# Fitting a helical minibinder to a Paracoccus DUF4174 protein

The site on this DUF4174 domain-containing protein from Paracoccus posed a mixed chemical problem. Tryptophan, proline and methionine offered nonpolar surface, but among them lay arginines, lysines and aspartate, whose charges are costly to cover without a partner.

Target sequence: MAASVEEWRQNKAAPLAADTVDLDAFRWEARPVVVMAPSADDADFTRQMEVFAEAAAEIAERDMVIVTDTDPQADGTLRRKLSPQGFAVYLIGKDGGVKFSAAEPVGMSRLAEIIDAMPMRRREMRDDG

Starting minibinder, 63 residues: QPYLSAEELAKIVRRIFDPLIEEVRARGLGRRVLKPIKAERMRAEAIIERIAERERKEAEKKK

Co-folded model of the target and the binder:
Amino acid sequence: MAASVEEWRQNKAAPLAADTVDLDAFRWEARPVVVMAPSADDADFTRQMEVFAEAAAEIAERDMVIVTDTDPQADGTLRRKLSPQGFAVYLIGKDGGVKFSAAEPVGMSRLAEIIDAMPMRRREMRDDG
Amino acid sequence: QPYLSAEELAKIVRRIFDPLIEEVRARGLGRRVLKPIKAERMRAEAIIERIAERERKEAEKKK
């Protein structure tokens, strides 16, 4: 059963498994952060998810949707498109473009800096206050 | 030199869309009129974002 944008809106910080997500449905609604790892036990994956667990308000404020892919054997469309080498994290804008990527965990403050510099985000902050 | 920066373009987009959206709201024309205008603003903002990313990459090369 695919995760819907409406379900995401009920708890924006809740991570979604990549095999339940159609990123085209989130276009113009959310900024996906895709966390790819060779397994759910990966140390970098665990560390990245701890960062996000402590940042629920910041994630929700920026319309981020956390998407996890810890099964490289599933060979989904997203994994083929991004072609990670082991652990990787990608920030995707509301327009569907990759805005940032790293091969190690990234702090929430770094992601917030990148997002808050975006013209669409600056306009959102003016309109919502 | 003849091309506008991402920051200059963002100011232009704001100057076009802010009064348009305020006028539509003031006239009470509703979501059906407002939604496509906001969608166009979002698309313009996304284009400007791509320009800003190019500017950052060019600036990193000069380092």

The binder met the site mainly through its second helix. All structures and binding effects here were computed rather than measured, and may be mistaken.

## 1. Aspartate in place of Glu45

Glu45, on binder helix 2, lay against the target's Pro119 and Met120 and formed a salt bridge with its Arg123. Aspartate left the predicted hold looser than in the starting design. No reliable binding arrangement emerged, though the shorter side chain plausibly fitted less well.

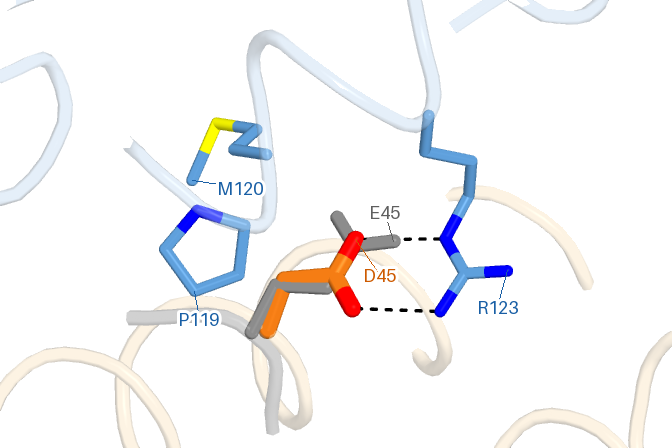
Aspartate (orange) in place of Glu45 (gray), with target Pro119, Met120 and Arg123 in blue. Here and below, any dashes link polar atoms that lie close in one sampled model; the description keeps to bonds found in a majority of the models.

## 2. Glutamate in place of Arg43

Arg43, on helix 2, rested against target Trp28. Predicted affinity after the charge reversal stood far below that of the start. The model could not place this binder with confidence, leaving the cause uncertain.

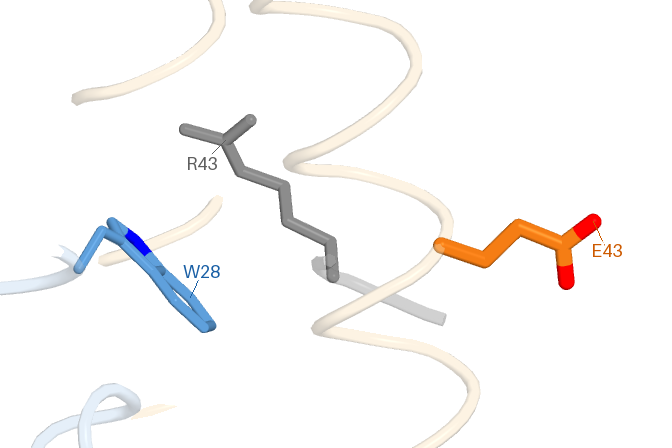
Glutamate in place of Arg43, with target Trp28.

## 3. Lysine in place of Arg25

Arg25, on helix 1, made no lasting contact with the target. With lysine there, the binder was expected to bind more tightly, and the edit was kept. Lysine made no lasting contact either, so the interface did not explain the gain.

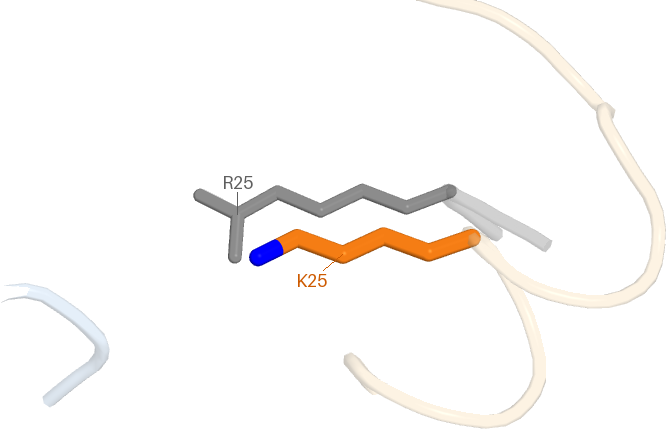
Lysine in place of Arg25, with no target residue near enough to draw.

## 4. Tyrosine in place of Asp18

Asp18, on helix 1, formed a salt bridge with target Arg126. Checked in silico, tyrosine looked like a large downgrade from the best design so far. The complex became poorly defined, perhaps because a bulky neutral ring could not replace the charge pairing.

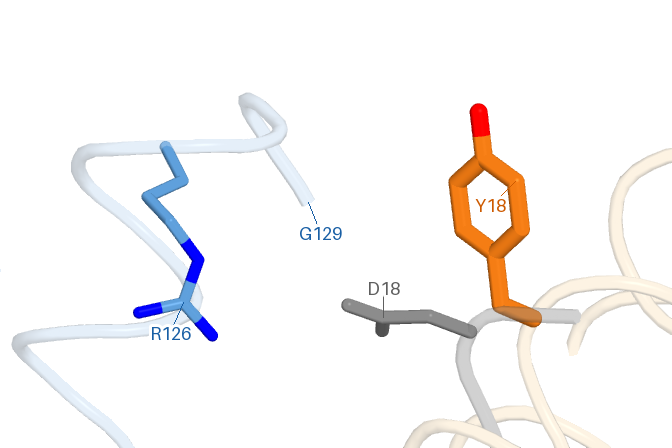
Tyrosine in place of Asp18, with target Arg126 and Gly129.

## 5. Asparagine in place of Glu45

Glu45 still touched target Pro119 and Met120 and paired with Arg123. Asparagine left the modelled grip far looser than in the best design so far. No dependable placement emerged; losing both length and negative charge probably weakened the pairing.

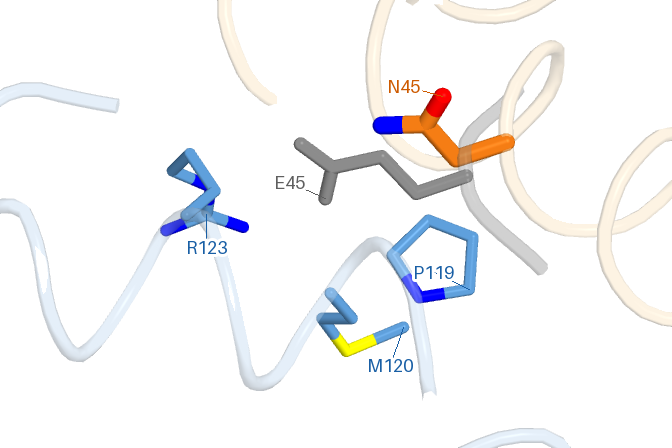
Asparagine in place of Glu45, laid onto the earlier design's pose, with target Pro119, Met120 and Arg123.

## 6. Aspartate in place of Arg14

Arg14, on helix 1, lay against target Arg126, positive beside positive. Computed affinity with aspartate stood above that of the best design so far, and the edit was carried forward. Asp14 formed a salt bridge with Arg126. Turning repulsion into attraction likely helped, even though binder Arg41 now sat near that same arginine.

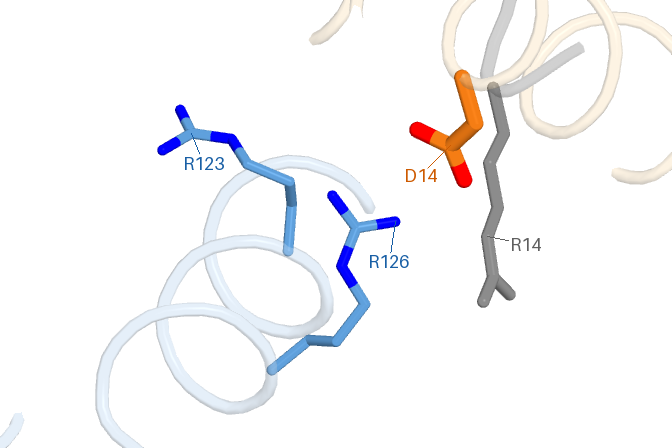
Aspartate in place of Arg14, with target Arg123 and Arg126.

## 7. Glutamate in place of Arg43

Arg43, against target Trp28, was replaced again, now in a binder carrying Lys25 and Asp14. Following this edit, the design was predicted to bind less tightly. Glutamate still touched Trp28, so no lost contact explained the drop. An electron-rich indole may simply prefer a cation as its neighbour.

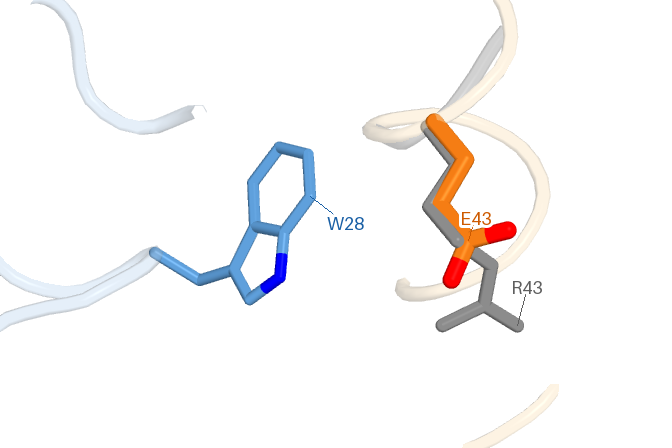
Glutamate in place of Arg43, with target Trp28.

## 8. Aspartate in place of Glu45

In the best design so far, Glu45 touched target Met120 and bridged to Arg123. In silico, shortening it looked like a downgrade. Aspartate kept those contacts, but others shifted: binder Asp14 paired with target Arg123, binder Arg41 with target Asp127, and binder Glu49 hydrogen-bonded to the target's Met120 backbone. Binder Asp18 lost its bridge to target Arg126. The shorter reach may have imposed a poorer overall fit.

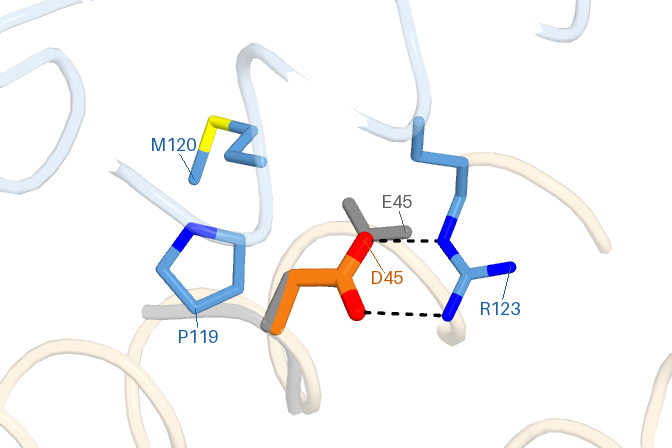
Aspartate in place of Glu45, with target Pro119, Met120 and Arg123.

## 9. Leucine in place of Ala46

Ala46, on helix 2, nestled against target Trp28 and Asp95. Leucine left the predicted hold much looser than in the best design so far. The binder found no convincing placement, suggesting too little room for a large branched side chain.

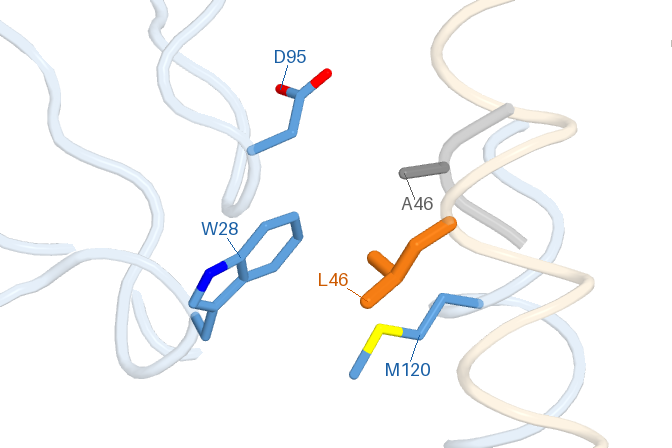
Leucine in place of Ala46, with target Trp28, Asp95 and Met120.

## 10. Methionine in place of Glu45

This edit put a long, neutral side chain where Glu45 met target Met120 and Arg123. Modelled affinity stood far below that of the best design so far. The bound geometry was uncertain, but length without charge apparently did not suffice.

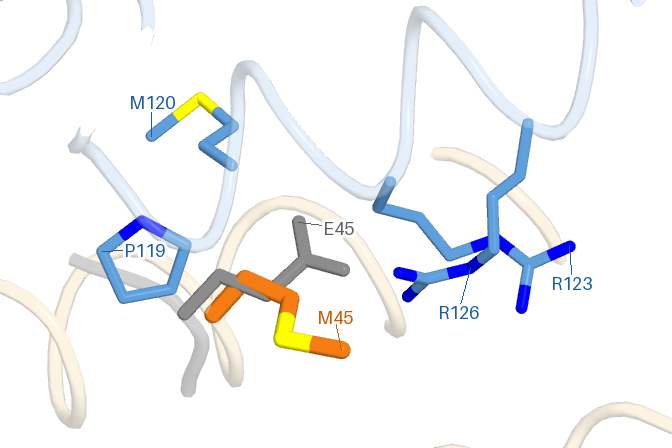
Methionine in place of Glu45, with target Pro119, Met120, Arg123 and Arg126.

## 11. Isoleucine in place of Met42

Met42, on helix 2, touched target Trp28 and Met120. With isoleucine, the binder was expected to bind less tightly than the best design so far. Both contacts survived, so the difference may have lain in shape, with flexible methionine following the surface better than a beta-branched residue.

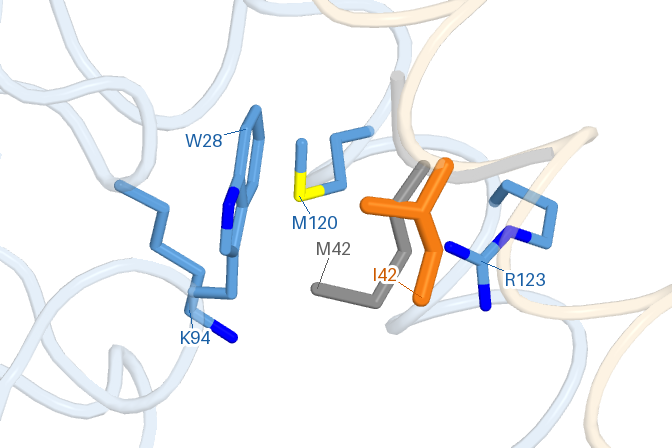
Isoleucine in place of Met42, with target Trp28, Lys94, Met120 and Arg123.

## 12. Glycine in place of Ala46

Glycine removed the methyl group from a residue lying against target Trp28 and Asp95. Checked computationally against the best design so far, it looked like a large downgrade. Those contacts vanished, and its backbone hydrogen-bonded to target Lys99. Binder Glu53 and the like-charged Arg50 also approached that lysine, while binder Ala10 met target Pro119. The methyl had probably helped seat the helix, which glycine may also have destabilized.

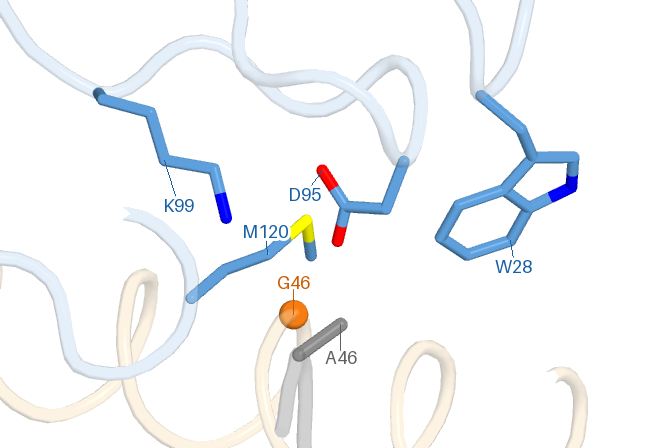
Glycine in place of Ala46, with target Trp28, Asp95, Lys99 and Met120.

## 13. Tryptophan in place of Arg41

Arg41, on helix 2, leaned on target Arg123 and lay near Arg126 despite their shared charge. Tryptophan left the computed hold far looser than in the best design so far. No trustworthy complex emerged; the rigid ring may have been unable to lie as arginine had.

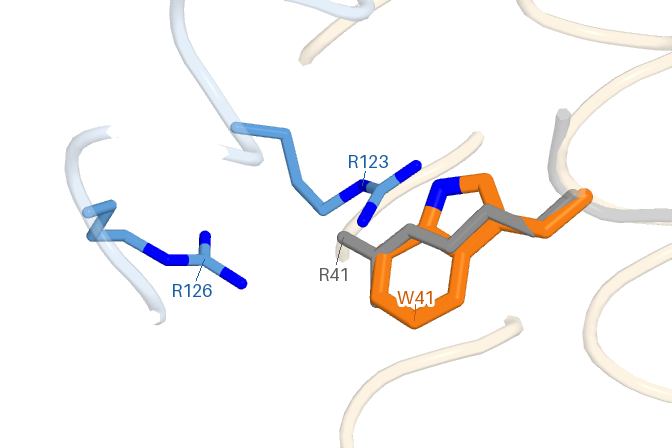
Tryptophan in place of Arg41, laid onto the earlier design's pose, with target Arg123 and Arg126.

## 14. Aspartate in place of Glu49

Glu49, on helix 2, touched the target's Met118 and Pro119 and bridged to its Lys99, while lying near the like-charged Asp95. Predicted affinity with aspartate stood above that of the best design so far, and the edit was kept. Asp49 gave up Lys99 and Pro119, retained Met118, and touched target Met120, hydrogen-bonding to its backbone. That bond and the relief from Asp95 probably outweighed the lost salt bridge.

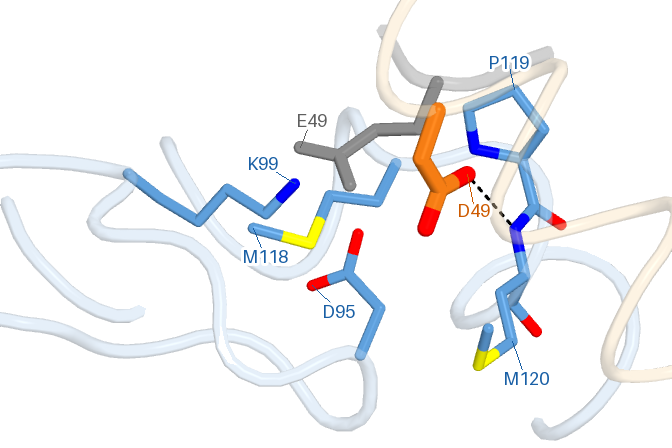
Aspartate in place of Glu49, with target Asp95, Lys99, Met118, Pro119 and Met120.

## 15. Aspartate in place of Ala46

This edit put a carboxylate where Ala46 touched target Trp28 and Asp95. The binder was then predicted to bind much less tightly than the best design so far. Its position was unresolved, but confining an acid between an indole and another acid would likely be costly.

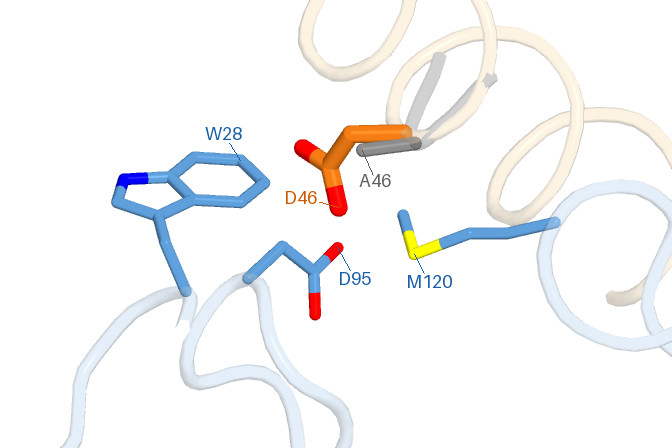
Aspartate in place of Ala46, laid onto the earlier design's pose, with target Trp28, Asp95 and Met120.

## 16. Methionine in place of Arg41

Methionine kept much of Arg41's length beside target Arg123 and Arg126 while removing its charge. In silico, it looked like a large step down from the best design so far. No clear binding mode emerged, hinting that the guanidinium group contributed something a flexible chain alone could not.

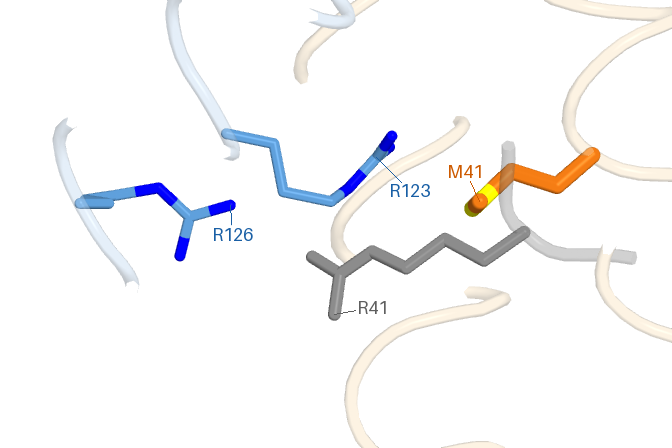
Methionine in place of Arg41, with target Arg123 and Arg126.

## 17. Alanine in place of Arg41

Alanine cut back the side chain that lay along target Arg123 and near Arg126. It left the predicted grip far looser than in the best design so far. Ala41 only grazed Arg123, which now paired with binder Asp14 and Asp18. Binder Glu45 reached target Pro119, but binder Asp49 lost its bond to the Met120 backbone. Arg41 may therefore have helped keep the interface aligned.

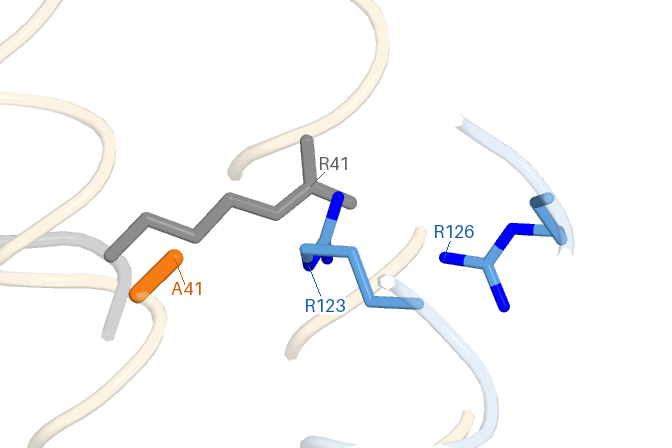
Alanine in place of Arg41, with target Arg123 and Arg126.

## 18. Alanine in place of Ile48

Ile48, on helix 2, rested on target Pro119. Computed affinity with alanine stood far above that of the best design so far, and the edit was carried forward. Ala48 still touched Pro119. Farther along, binder Glu53 met target Lys99, while binder Arg56 hydrogen-bonded to that lysine's backbone and lay against target Ile114. Removing bulk probably let more of the helix settle onto the target.

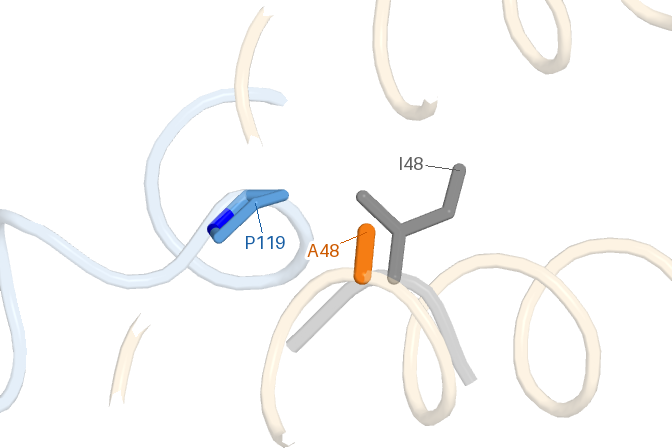
Alanine in place of Ile48, with target Pro119.

## 19. Methionine in place of Ala46

Ala46 still sat against target Trp28 and Asp95. With methionine there, the binder was expected to bind much less tightly than the best design so far. Both contacts remained, but binder Arg50 came near the like-charged target Lys99. Accommodating the longer side chain may have strained the fit.

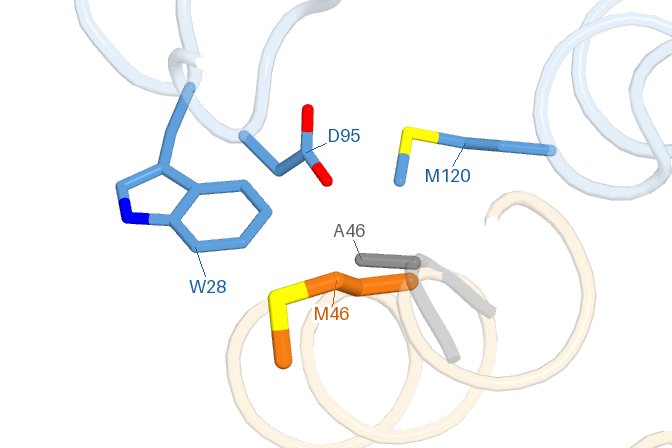
Methionine in place of Ala46, with target Trp28, Asp95 and Met120.

## The final design and what the target wanted

The best design overall came from design 18, with aspartate in place of Arg14, lysine in place of Arg25, alanine in place of Ile48 and aspartate in place of Glu49. It was predicted to bind far better than the start, through a confidently modelled interface.

Final sequence: QPYLSAEELAKIVDRIFDPLIEEVKARGLGRRVLKPIKAERMRAEAIADRIAERERKEAEKKK

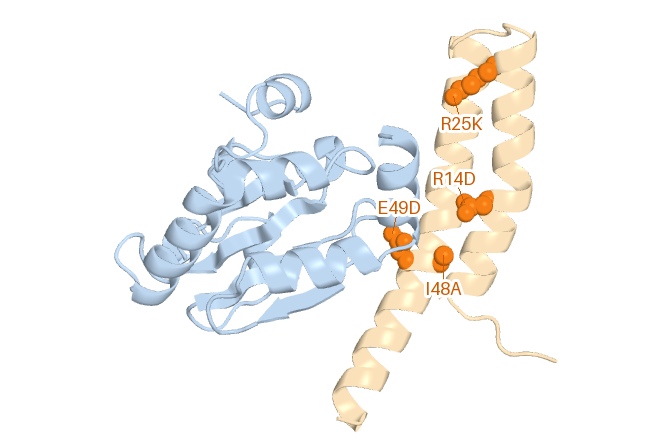
The final complex, with the target pale blue, the binder pale orange and side chains differing from the start as orange spheres.

The predictions favored a second helix lying close to the target, with alanine at binder position 46 against Trp28 and Asp95, and at 48 against Pro119. Beside target Trp28, they preferred binder Met42 to isoleucine and Arg43 to glutamate.

They also favored acids of particular lengths on the binder: glutamate at 45 for target Arg123, aspartate at 49 for the target's Met120 backbone, and aspartate at 14 for target Arg126. Binder Asp18 fared far better than tyrosine, although its salt bridge was absent from the final model. Binder Arg50, Glu53 and Glu60 paired with target Asp95, Lys99 and Arg110 respectively, and binder Arg56 reached the Lys99 backbone, but none of these was tested by an edit.

The predictions argued against enlarging, charging or removing the Ala46 side chain, shortening or neutralizing Glu45, and making Arg41 nonpolar. Nearby like charges were not enough to justify an edit: reversing Arg14 improved predicted binding, whereas every replacement tried for Arg41 weakened it greatly.